Q: The target is a type II toxin-antitoxin system RelE/ParE family toxin from Haliscomenobacteraceae.

Target sequence: MPTRHILITPAAQAGLTQARDYLNERRDGLGDEFINDFLDVVNPLLSFPDLYPPVRGKIRRGIVNRFRYIFTYIVQDDAIVIARVIHGRTNTEYY

Starting nanobody, numbered sequentially along the chain: QVQLQESGGGLVQAGGSLRLSCAASGQTSSIGLMGWFRQAPGKEREFVALILLRSGSTYYADSVQGRFTISRDNAETTVYLQMNSLKPEDTAVYYCAALRRGGIAWGDNYDYWGQGTQVTVSS

Backbone model:
């Protein structure tokens, strides 16, 4: 049985760092809570790679609900590749 | 339970090439991913390249894309880093790292590390 890795791409790492730094400026430790919530949302993908819905082609999208961030990923033979992490909209116009 | 040994470092002129090797020993069947990192004096350790050992898929830092190639020896748990078109800014200690199956490849979150091999690129 093949076991996959979760691979955080350089682009996704940049998005995670930006989100963490932004949230930590709002409140000490908040960015660290976001990182923990992100890990909680992506870890199930090791067992359930198709857990979150597709949005285009092979690209799937998950949500870090408390912080309203989204991430995109693709499923490969031995990796779940997290491609982007971006914050969601803060205004109803974009929901 | 896994030991990593780098070799192939040295002094080379700008524009030149160098090939690093990393041999894994011990409980190597548990390793699913291997990679290279580097650390220049006074800087943080940075990602260079990685390879997924089952599929052979590779990923590179932007700064080395097109110049460096990571590869593997399927018969042994050994990875290589072919470094072409070397620049003085590639000067660093290069570290081999390995991640057990099911791990998260995020930053330098790797289970095993080698001792490092010095690469010096002179102008």
């Amino acid at each position: 049985m093949p076991t996959r890795h979760i691979l955080i791409t350089p682009a996704a790492q940049a998005g995670l760092t930006q989100a963490r730094d932004y949230l930590n400026e709002r409140r000490d430790g908040l960015g660290d809570e976001f990182i923990n919530d992100f890990l909680d949302v992506v870890n199930p993908l090791l067992s359930f790679p198709d857990l979150y819905p597709p949005v285009r082609g092979k690209i799937r999208r998950g949500i870090v609900n408390r912080f309203r961030y989204i991430f995109t990923y693709i499923v490969q033979d031995d990796a779940i590749v997290i491609a982007r992490v971006i914050h969601g909209r803060t205004n109803t116009e974009y929901y | 339970q896994v030991q990593l040994q780098e070799s192939g470092g040295g002094l080379v002129q700008a524009g030149g090439s160098l090939r690093l090797s990393c041999a894994a020993s011990g409980q190597t069947s548990s390793i699913g991913l291997m990679g290279w990192f580097r650390q220049a004096p006074g800087k943080e350790r940075e990602f260079v390249a990685l390879i997924l050992l089952r599929s052979g898929s590779t990923y590179y830092a932007d700064s080395v894309q097109g110049r460096f190639t990571i590869s593997r020896d399927n018969a042994e748990t050994t990875v290589y880093l072919q470094m072409n078109s070397l620049k003085p800014e590639d000067t660093a200690v290069y570290y081999c790292a390995a991640l057990r199956r099911g791990g998260i490849a995020w930053g330098d979150n790797y289970d095993y590390w080698g001792q490092g091999t010095q690469v010096t690129v002179s102008s």

All structures and binding outcomes here are computed predictions, and none is an assay measurement.

What does Leu99→His do in the binder's CDR3?

A: Leu99 rests against the target's His5. With histidine in its place, computed binding goes down sharply, and no reliable binding pose emerges. The His5 ring may need a nonpolar neighbour here, which a second polar ring would not supply. The starting nanobody remains the template, the best design so far and the basis of the next mutant.

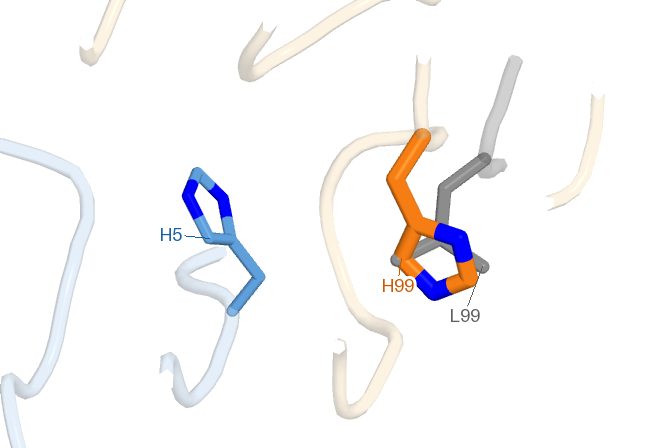
Leu99→His beside target His5, with the old side chain gray, the new one orange and target residues blue. The close-ups each come from a single predicted structure, whose polar contacts are dashed; the description keeps to bonds found in a majority of the models.

Q: What about Trp106→Tyr with Gly107→Glu, also in CDR3?

A: Trp106 lies against target Ile8, Gln13, Leu16, Ile35 and Leu39 and hydrogen-bonds to Gln13, which Gly107 only grazes. The predicted effect is positive. Tyr106 keeps the hydrophobic partners but not Gln13, and Glu107 forms a salt bridge with target Arg20. Binder Ala105 loses its contact with target Leu7 and its backbone hydrogen bond to Ile8. The new charge pair may outweigh these losses, though neither substitution is tested alone. Both enter the template.

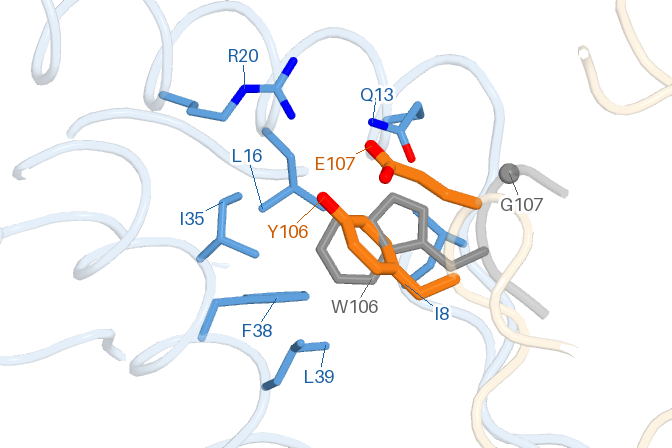
Trp106→Tyr and Gly107→Glu among target Ile8, Gln13, Leu16, Arg20, Ile35 and Leu39.

Q: How does Tyr59→Asp with Leu99→Glu fare?

A: Tyr59, in CDR2, contacts target Leu7 and hydrogen-bonds to Gln76, while Leu99 meets His5. This mutant has a strongly negative predicted effect and cannot be placed on the target with confidence. Partly burying carboxylates where uncharged side chains sat is probably costly.

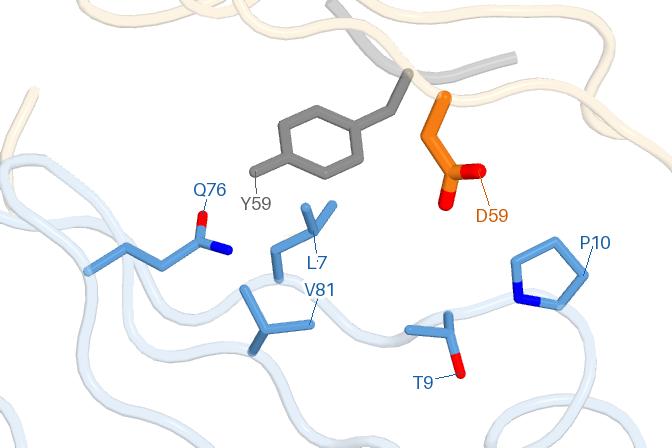
Tyr59→Asp near target Leu7, Gln76 and Val81.

Q: And Arg54→Asn with Glu107→Asn?

A: Arg54, in CDR2, forms a salt bridge with target Asp77, hydrogen-bonds to its backbone and leans on Asp78. Glu107 pairs with target Arg20. Computed binding goes down. Asn54 merely brushes target Asp78, Asn107 scarcely reaches Gln13, and binder Leu52 loses target His5. Removing both salt bridges is a likely cause, but their shares cannot be separated.

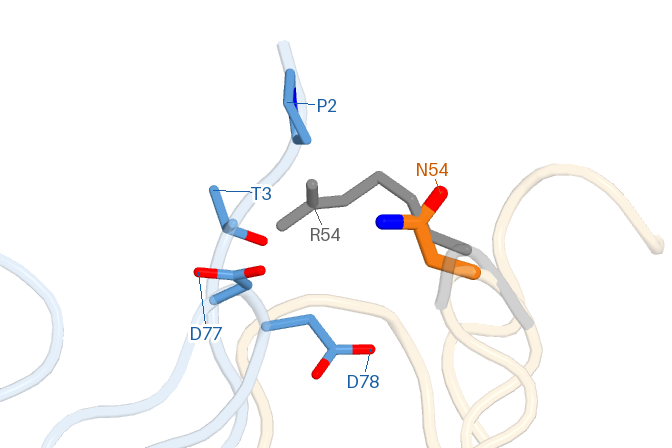
Arg54→Asn near target Asp77 and Asp78.

Q: What happens with Arg54→Leu and Arg101→Lys?

A: Arg54 has those same contacts with target Asp77 and Asp78, and Arg101 in CDR3 skims Thr3 and His5. Here computed binding goes up, and this mutant becomes the template. Leu54 rests on target Asp78 without the bonds to Asp77, while Lys101 settles against Thr3. The Asp77 salt bridge therefore seems dispensable, although either substitution could supply the gain.

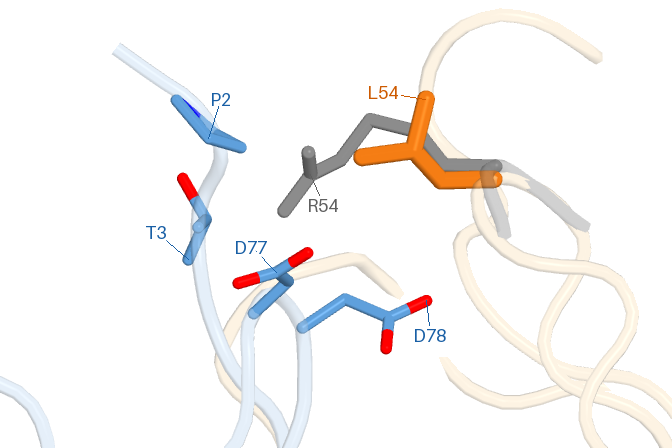
Arg54→Leu with target Pro2, Thr3, Asp77 and Asp78.

Q: What does Gly32→Arg with Lys101→Tyr do?

A: Gly32, in CDR1, lightly touches target His5, and Lys101 contacts Thr3. The predicted effect is strongly negative, with no dependable pose. There may be too little room near the target's N-terminus for one or both bulky replacements.

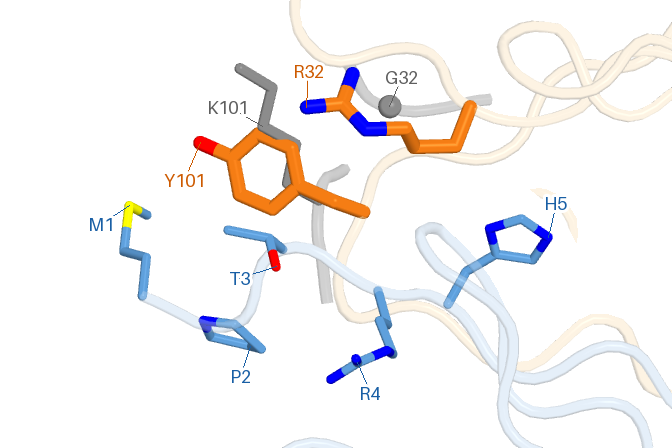
Lys101→Tyr and Gly32→Arg beside target Met1 through His5.

Q: How about Leu54→Tyr with Tyr106→Ser?

A: Leu54 lies on target Asp78, and Tyr106 covers the hydrophobic patch of Ile8, Leu16, Ile35 and Leu39. Computed binding goes far down, and the binder's placement is uncertain. Serine is probably too small and polar for that patch, though Tyr54 may also contribute.

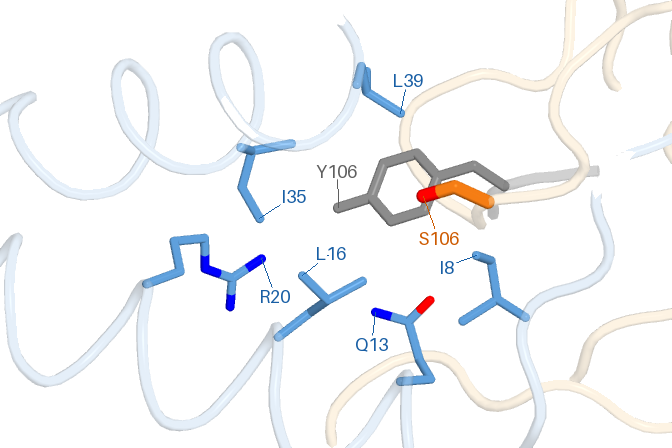
Tyr106→Ser facing target Ile8, Leu16, Ile35 and Leu39.

Q: And Gly32→Phe with Tyr106→Arg?

A: Gly32 sits at the edge of target His5, and Tyr106 on the hydrophobic patch. The pair has a large negative predicted effect, and no convincing complex forms. Arginine would bring charge into a nonpolar site, while phenylalanine could crowd His5. Either might be responsible.

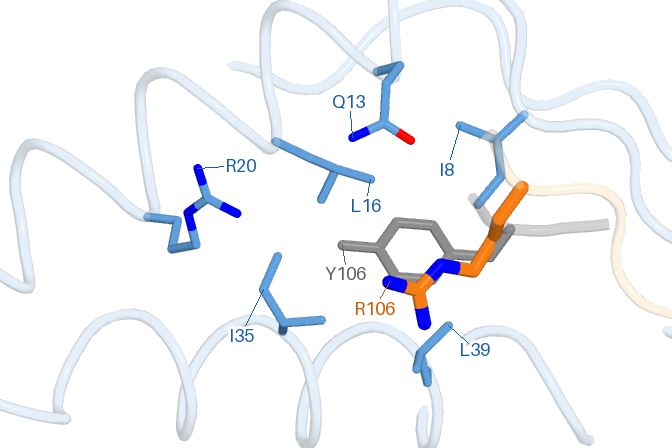
Tyr106→Arg among target Ile8, Leu16, Arg20, Ile35 and Leu39.

Q: What comes of Ala105→Phe with Tyr106→Thr?

A: Ala105 makes a backbone-to-backbone hydrogen bond with target Ile6, next to where Tyr106 meets the patch. Computed binding goes down steeply, leaving no trustworthy pose. A phenyl ring might disturb the backbone pairing, and threonine lacks tyrosine's broad packing surface.

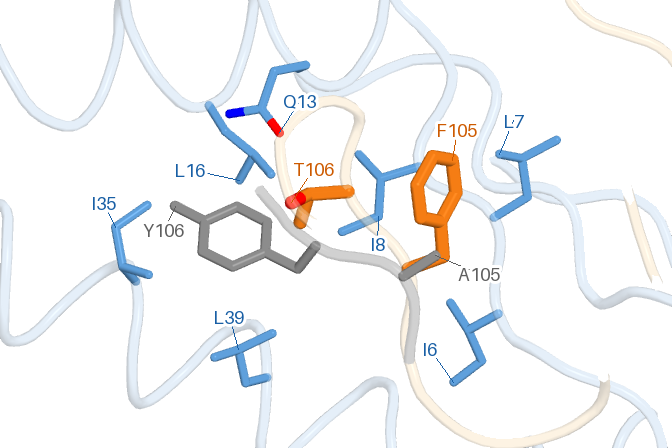
Tyr106→Thr and Ala105→Phe near target Ile6, Leu7, Ile8, Leu16 and Leu39.

Q: What about Leu54→Arg with Arg100→Gly?

A: Leu54 contacts target Asp78, and Arg100 in CDR3 just grazes His5. Computed binding is about unchanged, so the template stays. Arg54 regains its salt bridge and hydrogen bond to target Asp77. The Gly100 backbone bonds to target His5, while binder Gly103 gives up its own bond there. That looks like an even trade, and the Asp77 contacts bring no evident net benefit.

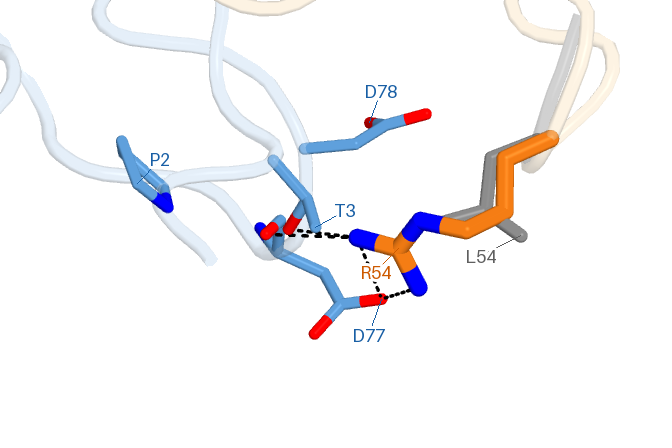
Leu54→Arg beside target Asp77 and Asp78.

Q: What does Tyr106→Leu do on its own?

A: Tyr106 spans target Ile8, Leu16, Ile35 and Leu39. The predicted effect is strongly negative. Leu106 reaches Ile8 and Leu39 but misses Leu16 and Ile35. Binder Ile104 gains target Leu39 and Glu107 gains Gln13, while binder Leu52 and Gly103 lose contacts with His5. Being hydrophobic is apparently not enough, and the patch seems to need an aromatic ring's reach.

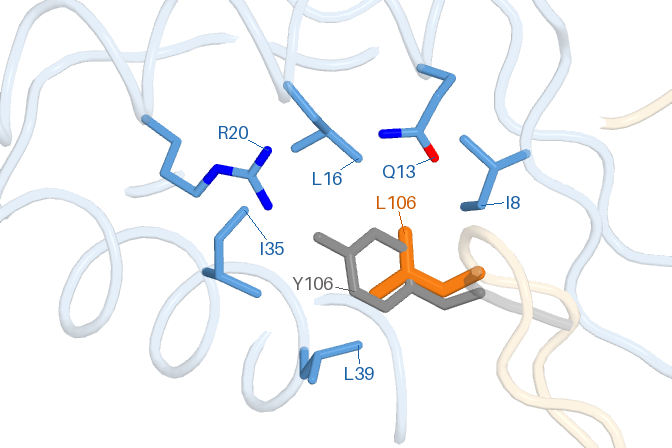
Tyr106→Leu with target Ile8, Leu16, Ile35 and Leu39.

Q: How does Leu50→Tyr with Gly102→Thr turn out?

A: Leu50, in CDR2, presses on target Leu7. Gly102, in CDR3, passes close to target Thr3, Arg4, His5 and Leu46. Computed binding goes down heavily, and no pose is reliable. Tyrosine may be too large beside Leu7, or the loop may need glycine's flexibility.

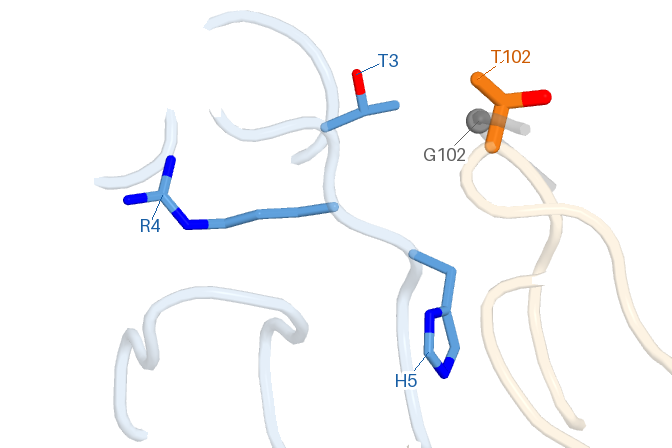
Gly102→Thr near target Thr3, Arg4 and His5.

Q: And Tyr59→Met with Ile104→Asn?

A: Tyr59 touches target Leu7 and hydrogen-bonds to Gln76, while Ile104 in CDR3 lies against Ile6 and Asn43. The predicted effect is positive, and both substitutions join the template. Met59 meets target Ile8 and Pro10, and Asn104 keeps Ile6 while hydrogen-bonding to Asn43. Binder Asp62 reaches target Pro10, Glu107 bonds to Gln13, and Leu54 eases off Asp78. The backbone bond to target His5 passes from binder Gly103 to Arg100. Flexible methionine may let the surfaces settle together, but this mutant alone cannot assign the credit.

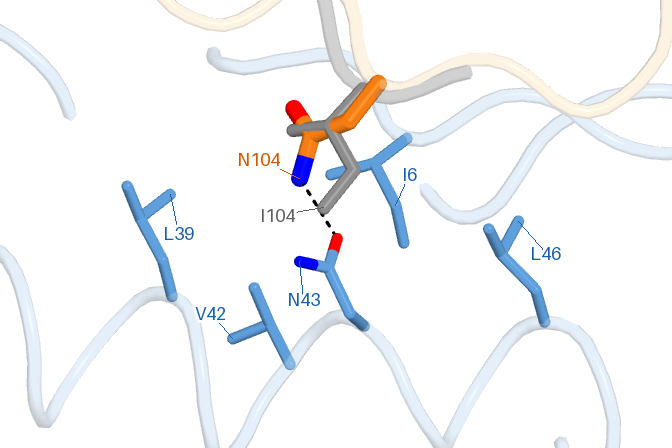
Ile104→Asn among target Ile6, Leu39, Val42, Asn43 and Leu46.

Q: What happens with Lys101→Val?

A: Lys101 rests on target Thr3. Computed binding goes down sharply, with no well-defined pose. Since arginine and lysine are both accommodated here, the position may favor a long, flexible, positively charged side chain. Short, branched valine could also distort the loop.

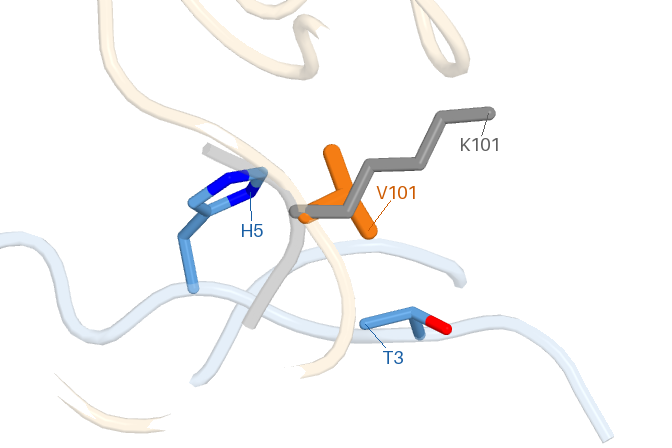
Lys101→Val, laid onto the template's pose, beside target Thr3 and His5.

Q: What about Leu54→Glu?

A: In this template Leu54 only brushes target Pro2 and Asp78. The predicted effect is roughly neutral, and leucine is kept. Glu54 lies against target Pro2, the binder's Gly102 backbone bonds to His5, and Glu107 leans on Gln13. In exchange, binder Ser55 loses its backbone bond to target Asp78, Met59 loses Pro10, and Leu99 loses His5. Position 54 is probably exposed enough to accept varied chemistry.

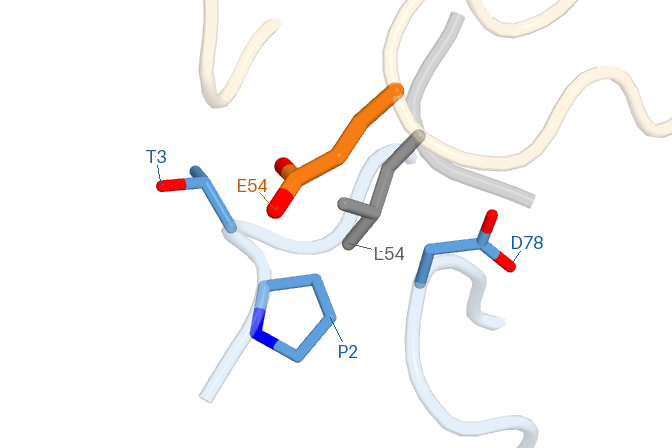
Leu54→Glu near target Pro2, Thr3 and Asp78.

Q: How does Leu52→Met fare in CDR2?

A: Leu52 nestles against target His5, Leu7 and Asp78. The predicted effect is strongly negative. Met52 keeps those partners and adds Ala79, binder Gly102 pairs with the backbone of target Arg4, and binder Asp62 loses Pro10. These contacts do not explain so large a drop. Leucine's branched shape may simply fit better.

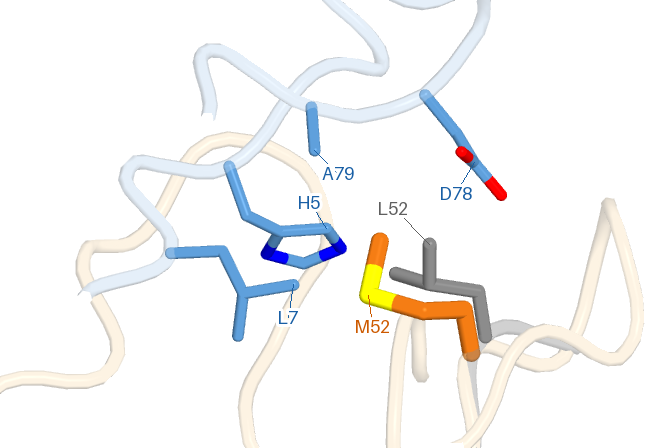
Leu52→Met among target His5, Leu7, Asp78 and Ala79.

Q: And Asn104→Ile?

A: Asn104 contacts target Ile6 and hydrogen-bonds to Asn43. With isoleucine restored, computed binding goes up, making this the template. Ile104 fits against target Ile6, Leu39 and Asn43. Binder Glu44, in the framework, forms a salt bridge with target Arg20, and Ser57 hydrogen-bonds to Asp78. Binder Ser55 swaps its backbone bond to Asp78 for packing, Met59 loses target Pro10, and Lys101 loses Thr3. Nonpolar packing seems worth more at 104 than the hydrogen bond. The reversal also isolates Tyr59→Met as the helpful half of the earlier pair.

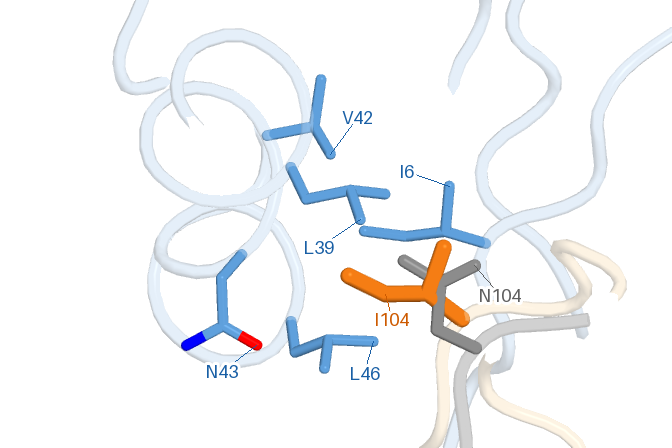
Asn104→Ile with target Ile6, Leu39, Val42, Asn43 and Leu46.

Q: Which design is best overall?

A: The current template, which carries Arg54→Leu, Tyr59→Met, Arg101→Lys, Trp106→Tyr and Gly107→Glu. Its computed binding is far above the starting nanobody's, and its interface is predicted with confidence.

Final sequence: QVQLQESGGGLVQAGGSLRLSCAASGQTSSIGLMGWFRQAPGKEREFVALILLLSGSTMYADSVQGRFTISRDNAETTVYLQMNSLKPEDTAVYYCAALRKGGIAYEDNYDYWGQGTQVTVSS

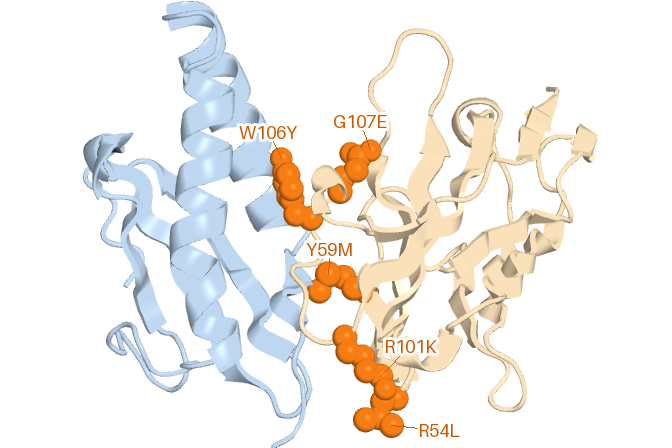
The whole final complex, with the target pale blue, the binder pale orange and side chains that differ from the start as orange spheres.

Q: What does this target want from a binder?

A: The predictions favor a CDR3 that pairs its backbone with target Ile6, through Gly103 and Ala105, and covers the adjacent hydrophobic surface. That calls for isoleucine at 104 and an aromatic residue such as tyrosine at 106, spanning target Ile8, Leu16, Ile35 and Leu39. An acidic partner for target Arg20 also appears useful, supplied by Glu107 in earlier templates and Glu44 in the final one.

Around target His5 and Leu7, they favor keeping the binder's leucines, especially 52 and 99, with methionine at 59. Binder Ser55 and Ser57 offer hydrogen bonds to target Asp78. Binder position 101 suits lysine or arginine, while 54 is tolerant.

They disfavor leucine at 106, histidine at 99, valine at 101 and methionine at 52. On the weaker evidence of paired substitutions, they also disfavor small polar or positively charged residues at 106, acids at 59 and 99, and added bulk at 32, 50, 102 and 105.